# Shaping a minibinder against a flavin reductase

Target, a flavin reductase from Comamonadaceae: MLAPTPPLLSEPGSRQFRSAMGMFATGVAIVTVRTATGEVAGLTVNSFNSVSMHPPLIVWSLACRSHAVPAFSAATHYAINVLPADQHALALRFASSTGDRWQGVDWQPGLGGAPLLAGALAQFECANQHHQLEGDHLLFIGRVERCVHRSDAAPLVFHGGKFFTEPLA

Starting binder: DPLQELFRLFAKNGDRKLFDAFIKFYLVYQQNKGKNPEKVEKALEELRKFLYKKISKEEAEKAVSLMEKVLQ

The two are predicted to dock like this:
């Protein structure tokens, strides 16, 4: 029983864990919210997924260190804006912590005032069902109150730490 | 779970600096629970001192009660 044991994944910041997670190709979304003071906030994520059909529930997670935590924790609603391949620049903008990320961004208010980004491949308008601490992230469960999609564009894909913008077929 | 209750209390308060202080404590707790109880206790005491500067005495006493449960 002294053969090499794979490293325990309880270690914070493991490169092995991050690299392994990167092998699971994901879409890319921007989660958007309006704060209690009327300001808007948004954050690029790849942690969005479905949870339930009845009721319609989705999940996503937010790092506890994020400056967006108070806005998303307090909000009644937020929107998940799934990005098409041609919105790679927008994904980079909302992944950054610098600059005015909203200047020149085309959006309309949705439920709770949450921004609906123009051109999105799909949008899920969610009631903030609940959220809880899980390790170094907040896990959000949202109840989808309204959603739309279009199928005339390729998705933006994240895999291996890189964005892929190749159109479908 | 007393950590989830603490989180909700500080999130409801709306003071960004108080919330950031809680998150700082929480990350120390996650890294040190079951390993370095002295680090957890020190971080909690730092949060406690900050707490009385920022919220009502009634809310502070509720938070302190929850903090004591975390140390158990």
């Amino acid at each position: 029983m002294l053969a090499p044991t794979p490293p325990l994944l309880s270690e914070p910041g493991s490169r092995q864990f991050r690299s392994a997670m990167g092998m699971f190709a994901t879409g890319v979304a921007i989660v958007t919210v309006r704060t209690a003071t009327g300001e808007v906030a948004g954050l690029t994520v790849n942690s969005f997924n479905s949870v339930s059909m009845h009721p319609p529930l989705i999940v996503w997670s937010l790092a506890c260190r994020s400056h967006a935590v108070p806005a998303f924790s307090a909000a009644t609603h937020y929107a998940i804006n799934v990005l098409p391949a041609d919105q790679h620049a927008l994904a980079l903008r909302f992944a950054s912590s610098t600059g005015d990320r909203w200047q020149g961004v085309d959006w309309q208010p949705g439920l709770g005032g949450a921004p609906l980004l123009a051109g999105a491949l799909a949008q899920f308008e969610c009631a903030n069902q609940h959220h809880q601490l899980e390790g170094d992230h907040l896990l959000f469960i949202g109840r989808v109150e309204r959603c739309v999609h279009r199928s005339d564009a390729a998705p933006l894909v994240f895999h291996g730490g890189k964005f892929f913008t190749e159109p479908l077929a | 779970d007393p950590l989830q209750e603490l989180f909700r209390l500080f999130a409801k308060n709306g003071d960004r600096k108080l919330f950031d202080a809680f998150i700082k404590f929480y990350l120390v707790y996650q890294q040190n629970k079951g390993k370095n109880p002295e680090k957890v206790e020190k971080a909690l005491e730092e949060l406690r001192k900050f707490l009385y500067k920022k919220i009502s005495k009634e809310e502070a006493e509720k938070a302190v009660s929850l903090m004591e449960k975390v140390l158990q």

All structures and binding changes here are computed predictions, and none has been checked by measurement.

## The two contacting helices

The first trial makes A11G, F19I and L27F in the starting binder. On helix 1, A11 grazes target S73; on helix 2, F19 rests on target V69 and P70, and L27 on target R65 and D136. What is the expected change in affinity?

A decrease, with no reliably placed complex. Glycine may loosen helix 1, though its effect is not isolated. The starting binder remains the parent, the best design so far, on which each trial builds.

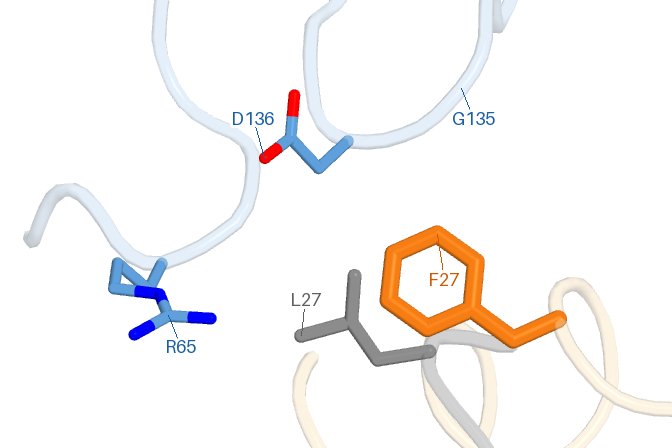
L27F beside target R65, G135 and D136, with the old side chain gray, the new one orange and target residues blue. Each close-up shows one of several predicted models, with close polar atoms joined by dashes; the text follows the consensus of the predictions, so the two can differ.

Binder L3 brushes target L133, F22 lies against it, and L27 meets target R65 and D136. True or false: with L3M, F22K and L27I, the binder holds less well than its parent.

True, in the prediction, and its position becomes uncertain. A charged lysine is probably a poor neighbor for the target's oily leucine.

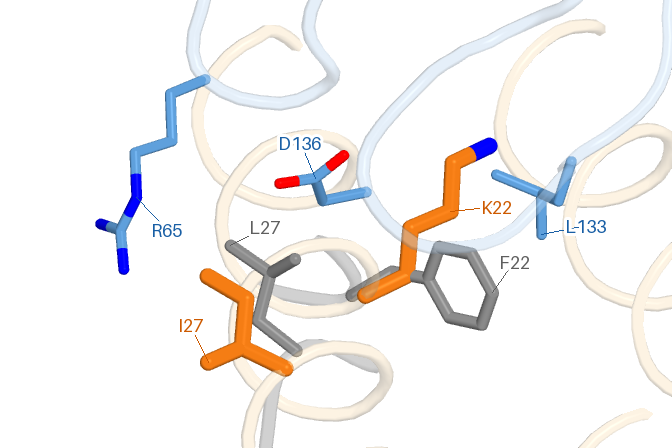
L27I and F22K overlaid on the parent's pose, near target R65, L133 and D136.

Next come R8P, F19S, F22N and L27K. Binder R8 has no lasting contact, while the other three together cover target V69, P70, L133, R65 and D136. Would discarding this variant mean missing a better binder?

No, predicted binding declines and no clear pose emerges. Proline may disrupt helix 1, while three polar replacements strip hydrophobic surface from helix 2.

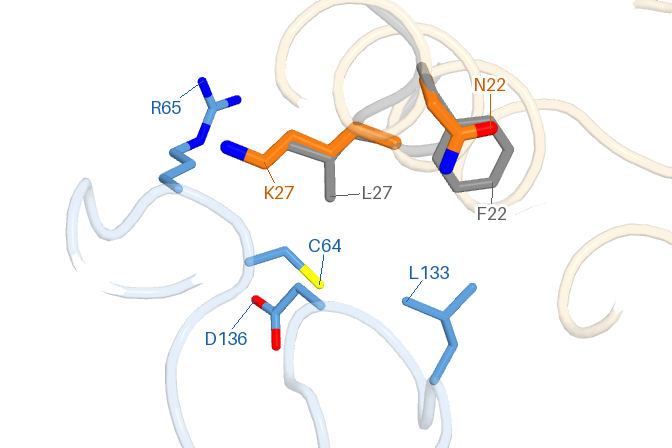
L27K and F22N overlaid on the parent's pose, near target C64, R65, L133 and D136.

Binder Q4 touches target Q132 and L133 and hydrogen-bonds to the latter's backbone. F7 sits against the target's strand residues H131, L133 and L138. Do Q4N and F7Y make the association less stable?

No, the modelled association is far more stable, and this becomes the parent. N4 keeps glutamine's contacts with a shorter side chain. Y7 keeps the ring packing and adds hydrogen bonds to target S73 and H131. Its hydroxyl is a plausible source of the gain, but the two substitutions cannot be credited separately.

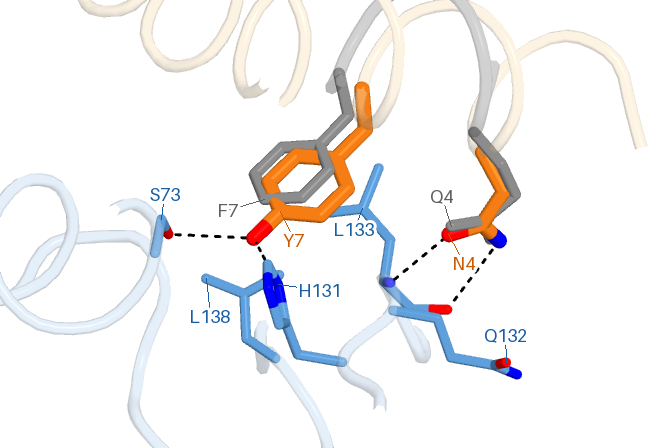
F7Y and Q4N with target S73, H131, Q132, L133 and L138.

Consider Y7F, F22I, I23V and L27M. Binder Y7 hydrogen-bonds to target S73 and H131, F22 touches target L133, I23 target C64 and V69, and L27 target C64 and R65. Is there any binding benefit?

None; the set is a large predicted liability and leaves the pose unresolved. Losing the hydroxyl while shrinking two hydrophobic side chains probably undermines both helices' contacts.

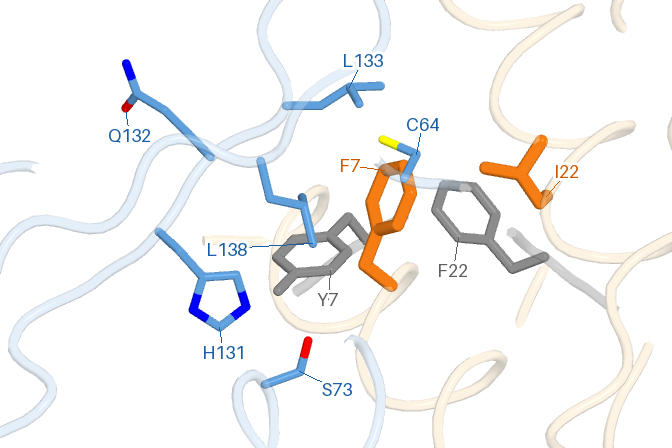
Y7F and F22I with target C64, S73, H131, Q132, L133 and L138.

Binder D20 only skims target P70, while L27 leans on target C64 and R65. Are D20F and L27F worth making?

Probably not, as binding is predicted to fall. F20 settles on target P70 and F27 additionally reaches target D136, but binder N4, Y26 and Q30 lose their packing on target L133, C64 and G135, respectively. The added bulk may gain local contact at the expense of the wider fit.

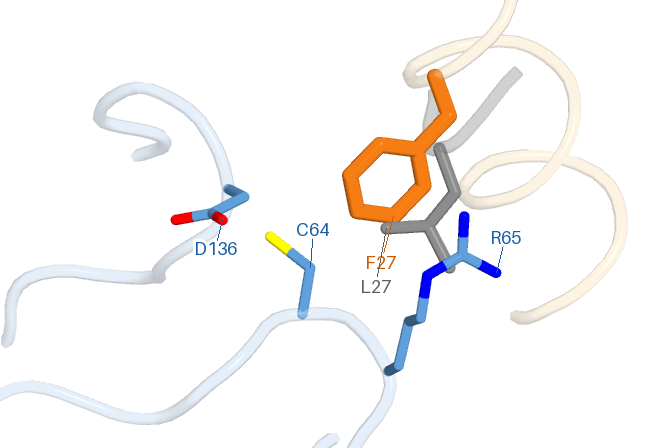
L27F with target C64, R65 and D136.

## The target strand around L133 and its neighbors

This trial combines N4F, R16L and Y26M. Binder N4 hydrogen-bonds to the backbone of target L133, and R16 touches target P70. Y26 covers target C64, L133 and G135, bonding to the glycine's backbone. How is affinity expected to change?

It is expected to fall sharply, with no dependable pose. Neither phenylalanine nor methionine can reproduce those side-chain hydrogen bonds, which may explain the loss.

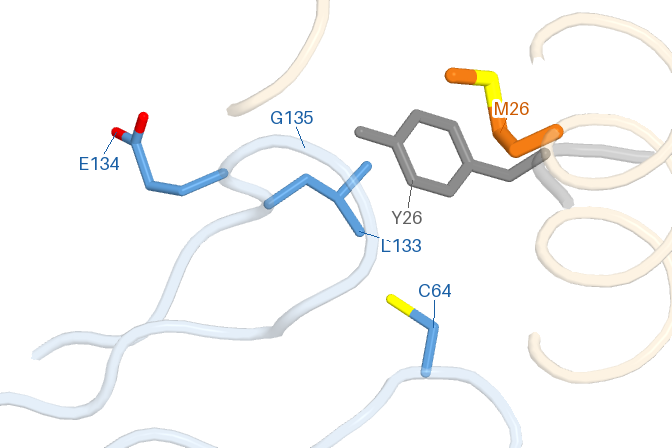
Y26M overlaid on the parent's pose, near target C64, L133, E134 and G135.

Binder N4 and Y7 hold the target strand, and F19 contacts target V69, P70 and S73. True or false: N4Q, Y7Q and F19L leave a weaker binder than the parent.

True, it is predicted to be much weaker and cannot be placed reliably. Glutamine at position 4 makes the same contacts as asparagine in the starting binder, so the missing ring at position 7 is a reasonable, unproven suspect.

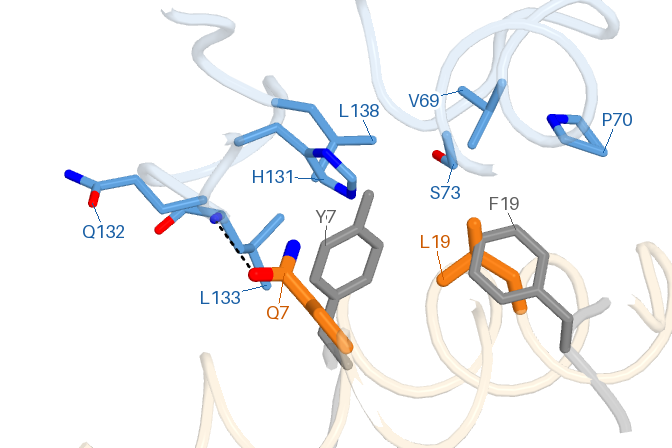
Y7Q and F19L with target V69, P70, S73, H131, Q132, L133 and L138.

Now take Y7W, R8G, F22L and K35R. Binder Y7 bridges target S73 and H131, R8 lacks a steady partner, F22 meets target L133, and K35, in a loop, forms a salt bridge with target E11. Would skipping this set mean missing an improvement?

No, computed binding drops steeply and the pose is uncertain. Tryptophan may not fit tyrosine's site, and glycine may weaken the helix beside it.

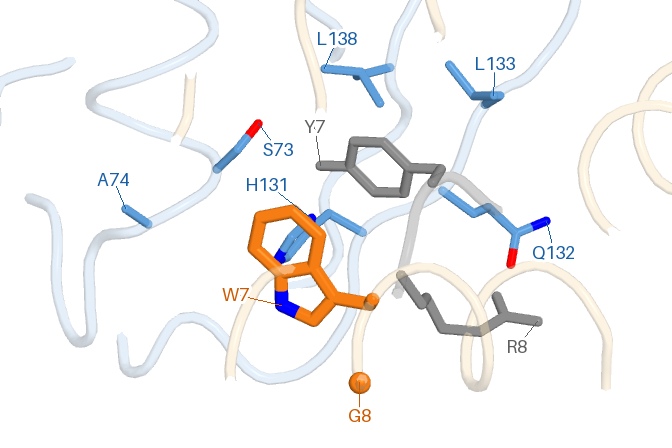
Y7W and R8G overlaid on the parent's pose, near target S73, H131, L133 and L138.

Binder N4 lies along target Q132 and L133, hydrogen-bonded to the L133 backbone. Does N4L alone destabilize the association?

Yes, severely in the prediction, and no convincing complex remains. Leucine is close to asparagine in size but has no amide, suggesting that this position needs a polar partner for the target's backbone.

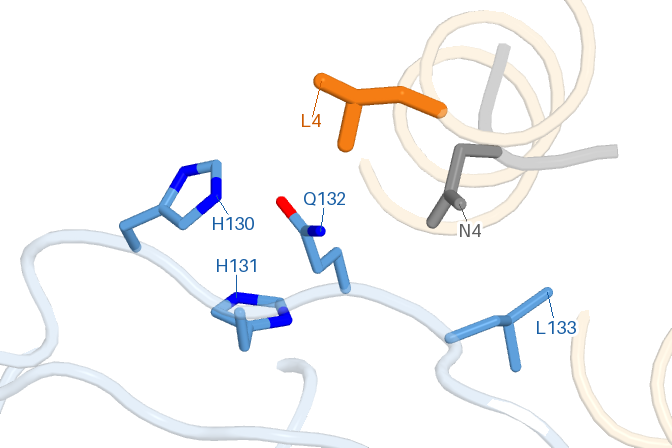
N4L overlaid on the parent's pose, near target H130, H131, Q132 and L133.

Binder I23 nestles against target C64 and V69, while Y26 spans target C64, L133 and G135. Do I23F and Y26E offer any benefit?

None; they carry a heavy predicted cost, and the binding geometry is unclear. Phenylalanine may crowd its site, while glutamate gives up the ring and the hydroxyl that can donate a hydrogen bond to target G135.

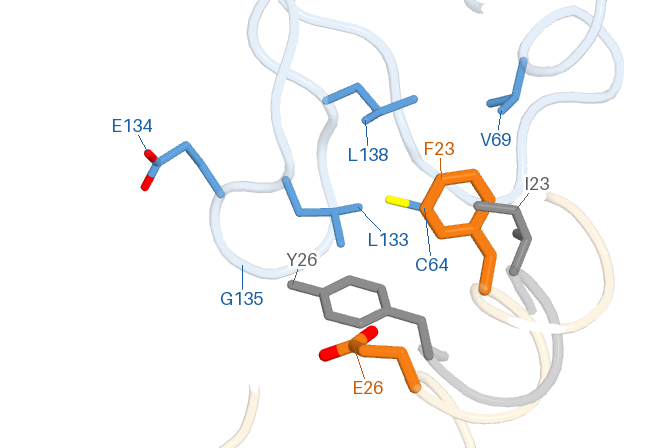
I23F and Y26E overlaid on the parent's pose, near target C64, V69, L133, E134, G135 and L138.

Binder R8, on helix 1, makes no persistent contact with the target. Is R8H worth making?

Probably, yes. A gain is predicted, and H8 joins the parent. The histidine lies against target H131 and hydrogen-bonds to its backbone. This substitution stands alone and so earns the credit, likely because a compact polar ring meets the strand more readily than a long, flexible arginine.

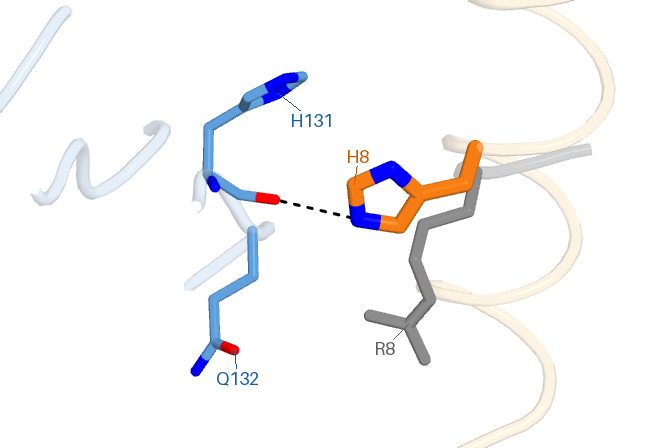
R8H with target H131 and Q132.

## The target helix around P70 and the adjoining loops

Binder R16, on helix 2, rests against target P70. What affinity change is expected from R16A?

A decrease. Alanine keeps no steady contact, and binder Y7 also loses packing against target S73. Arginine's long side chain probably helps seat this edge of the interface.

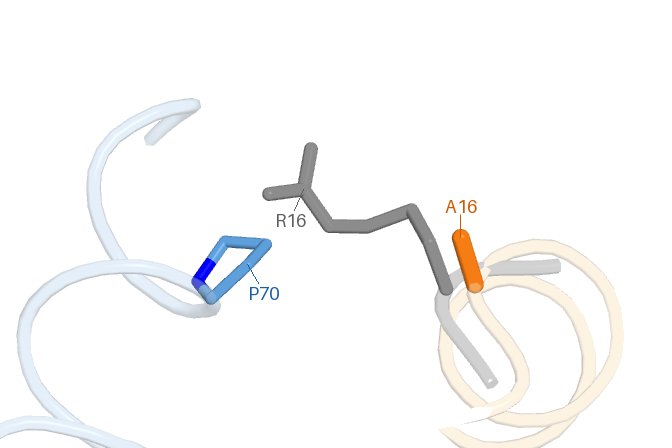
R16A with target P70.

Binder L3 and A11 lightly touch target L133 and S73, respectively, and I23 now contacts target V69. True or false: L3A, A11V and I23M weaken binding.

True, and the predicted loss is large. A3 and V11 remain marginal contacts, M23 meets target C64 instead, and the binder shifts. Its R16 gains a hydrogen bond to target H67, but Y7 and Y26 lose packing on target S73 and C64. The shift may be responsible, though the contacts do not reveal which substitution causes it.

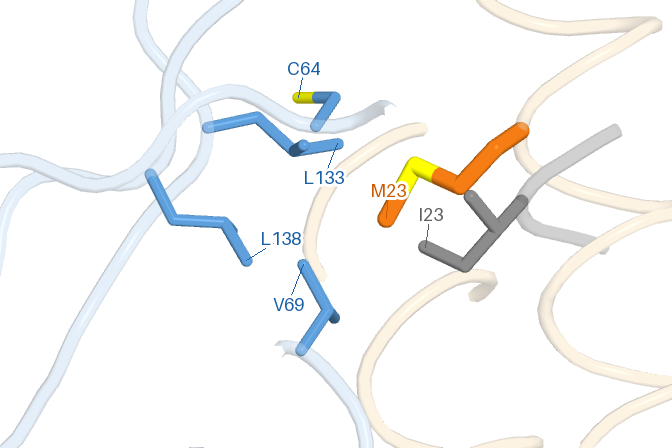
I23M with target C64, V69, L133 and L138.

The next set is A11G, R16G and F22Y. Binder A11 grazes target S73, R16 covers target P70, and F22 presses on target L133. Would leaving it out sacrifice a better binder?

No, modelled binding is much poorer, with no trustworthy pose. Two glycines may destabilize the helices, and removing the R16 side chain already looks costly. The added hydroxyl's role is unknown.

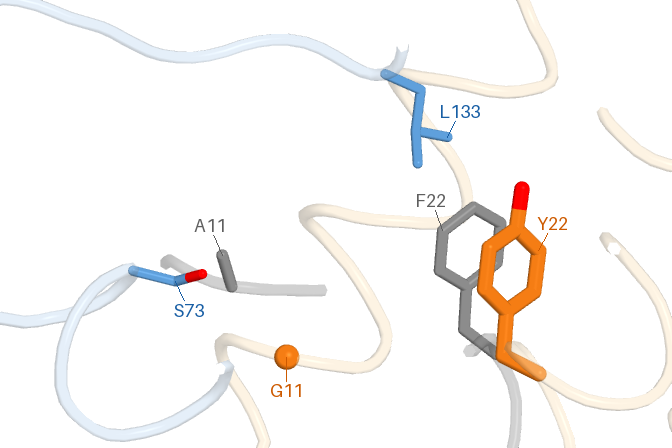
F22Y and A11G with target S73 and L133.

Binder R16 touches target P70, Y26 bonds to the backbone of target G135, and L27 meets target C64 and R65. Do R16W, Y26G and L27Q make the complex less stable?

Yes, far less stable by prediction, and its arrangement is undetermined. Glycine removes the tyrosine's packing and hydrogen bond together, a likely contributor alongside the other changes.

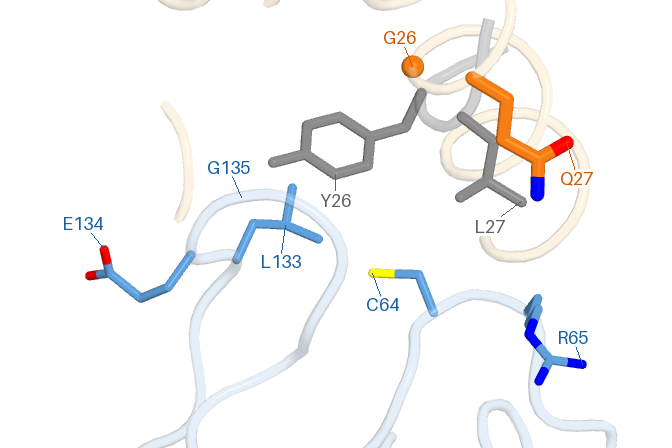
Y26G and L27Q overlaid on the parent's pose, near target C64, R65, L133, E134 and G135.

Consider A11V, F19L, D20Y and R48K. Binder A11 and D20 just reach target S73 and P70, respectively, and F19 covers target V69, P70 and S73. R48, on helix 3, has no regular contact. Is there a binding benefit?

Yes, a predicted benefit, and all four pass into the parent. V11 now packs against target S73, while Y20 rests on target P70 and hydrogen-bonds to the backbone of target H67. L19 retains only target P70, K48 stays unengaged, and L27 gains target D136. The new contacts plausibly outweigh the lost ones, though no substitution is isolated.

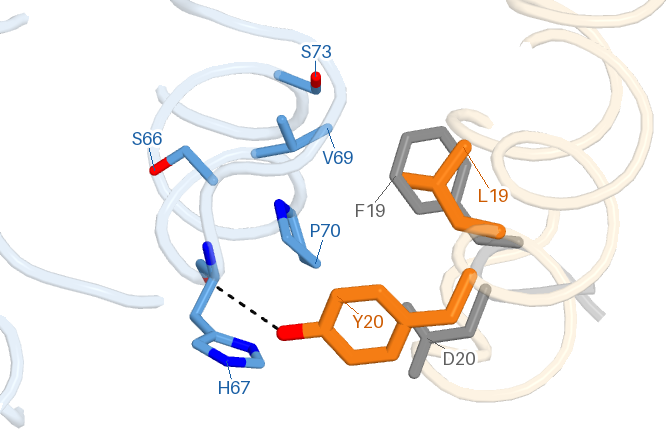
F19L and D20Y with target S66, H67, V69, P70 and S73.

In this parent, N13 has no stable target contact, I23 touches target C64, and Q30 skims target G135. Are N13Q, I23M and Q30L worthwhile?

Probably, yes. Binding is predicted to improve, and all three are kept. M23 reaches target C64, V69, L133 and L138, L30 lies against target G135 and D136, and Q13 stays unengaged. Binder L19 and Y20 add packing on target V69 and H67, while Y7 loses packing on target S73. Flexible methionine may fill the space between the target's helix and strands. Like A11V, however, I23M also appears in a losing set, so any benefit may depend on its neighbors.

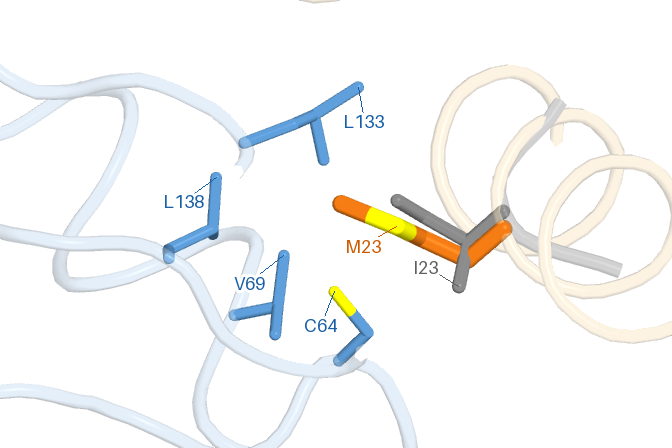
I23M with target C64, V69, L133 and L138.

## The whole interface

The best design, predicted to bind far better than the start and with a confidently modelled interface, is: DPLNELYHLFVKQGDRKLLYAFMKFYLVYLQNKGKNPEKVEKALEELKKFLYKKISKEEAEKAVSLMEKVLQ

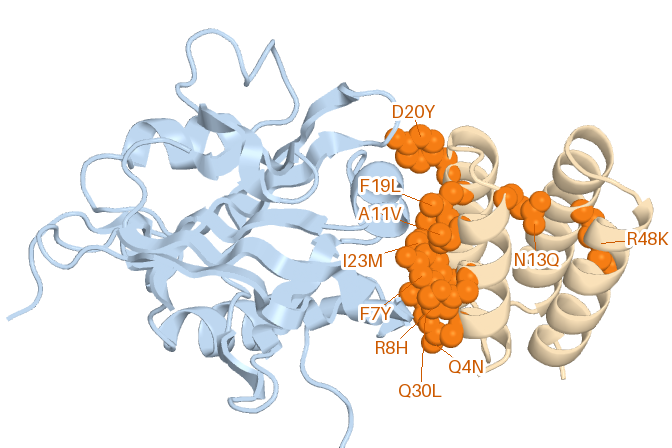
The final complex, with the target pale blue, the binder pale orange and side chains that differ from the start as orange spheres.

On binder helix 1, the predictions favor side chains that both pack and hydrogen-bond: an amide at 4 for the backbone of target L133, tyrosine at 7 for target S73 and H131, and histidine at 8 for the backbone of target H131. Valine at 11 adds contact with target S73.

On helix 2, they favor a hydrophobic face of L19, F22, M23, L27 and L30 over target C64, V69, L133 and nearby residues. Tyrosines at 20 and 26 tie this face to the backbone of target H67 and G135. Arginine at 16 covers target P70 and, in the final model, forms a salt bridge with target E39.

The predictions most directly disfavor leucine at 4 and alanine at 16. Combined substitutions also argue against glycine or proline within the helices, replacing Y7, F22 or Y26, and phenylalanine or polar side chains at 27, although those trials cannot assign individual blame.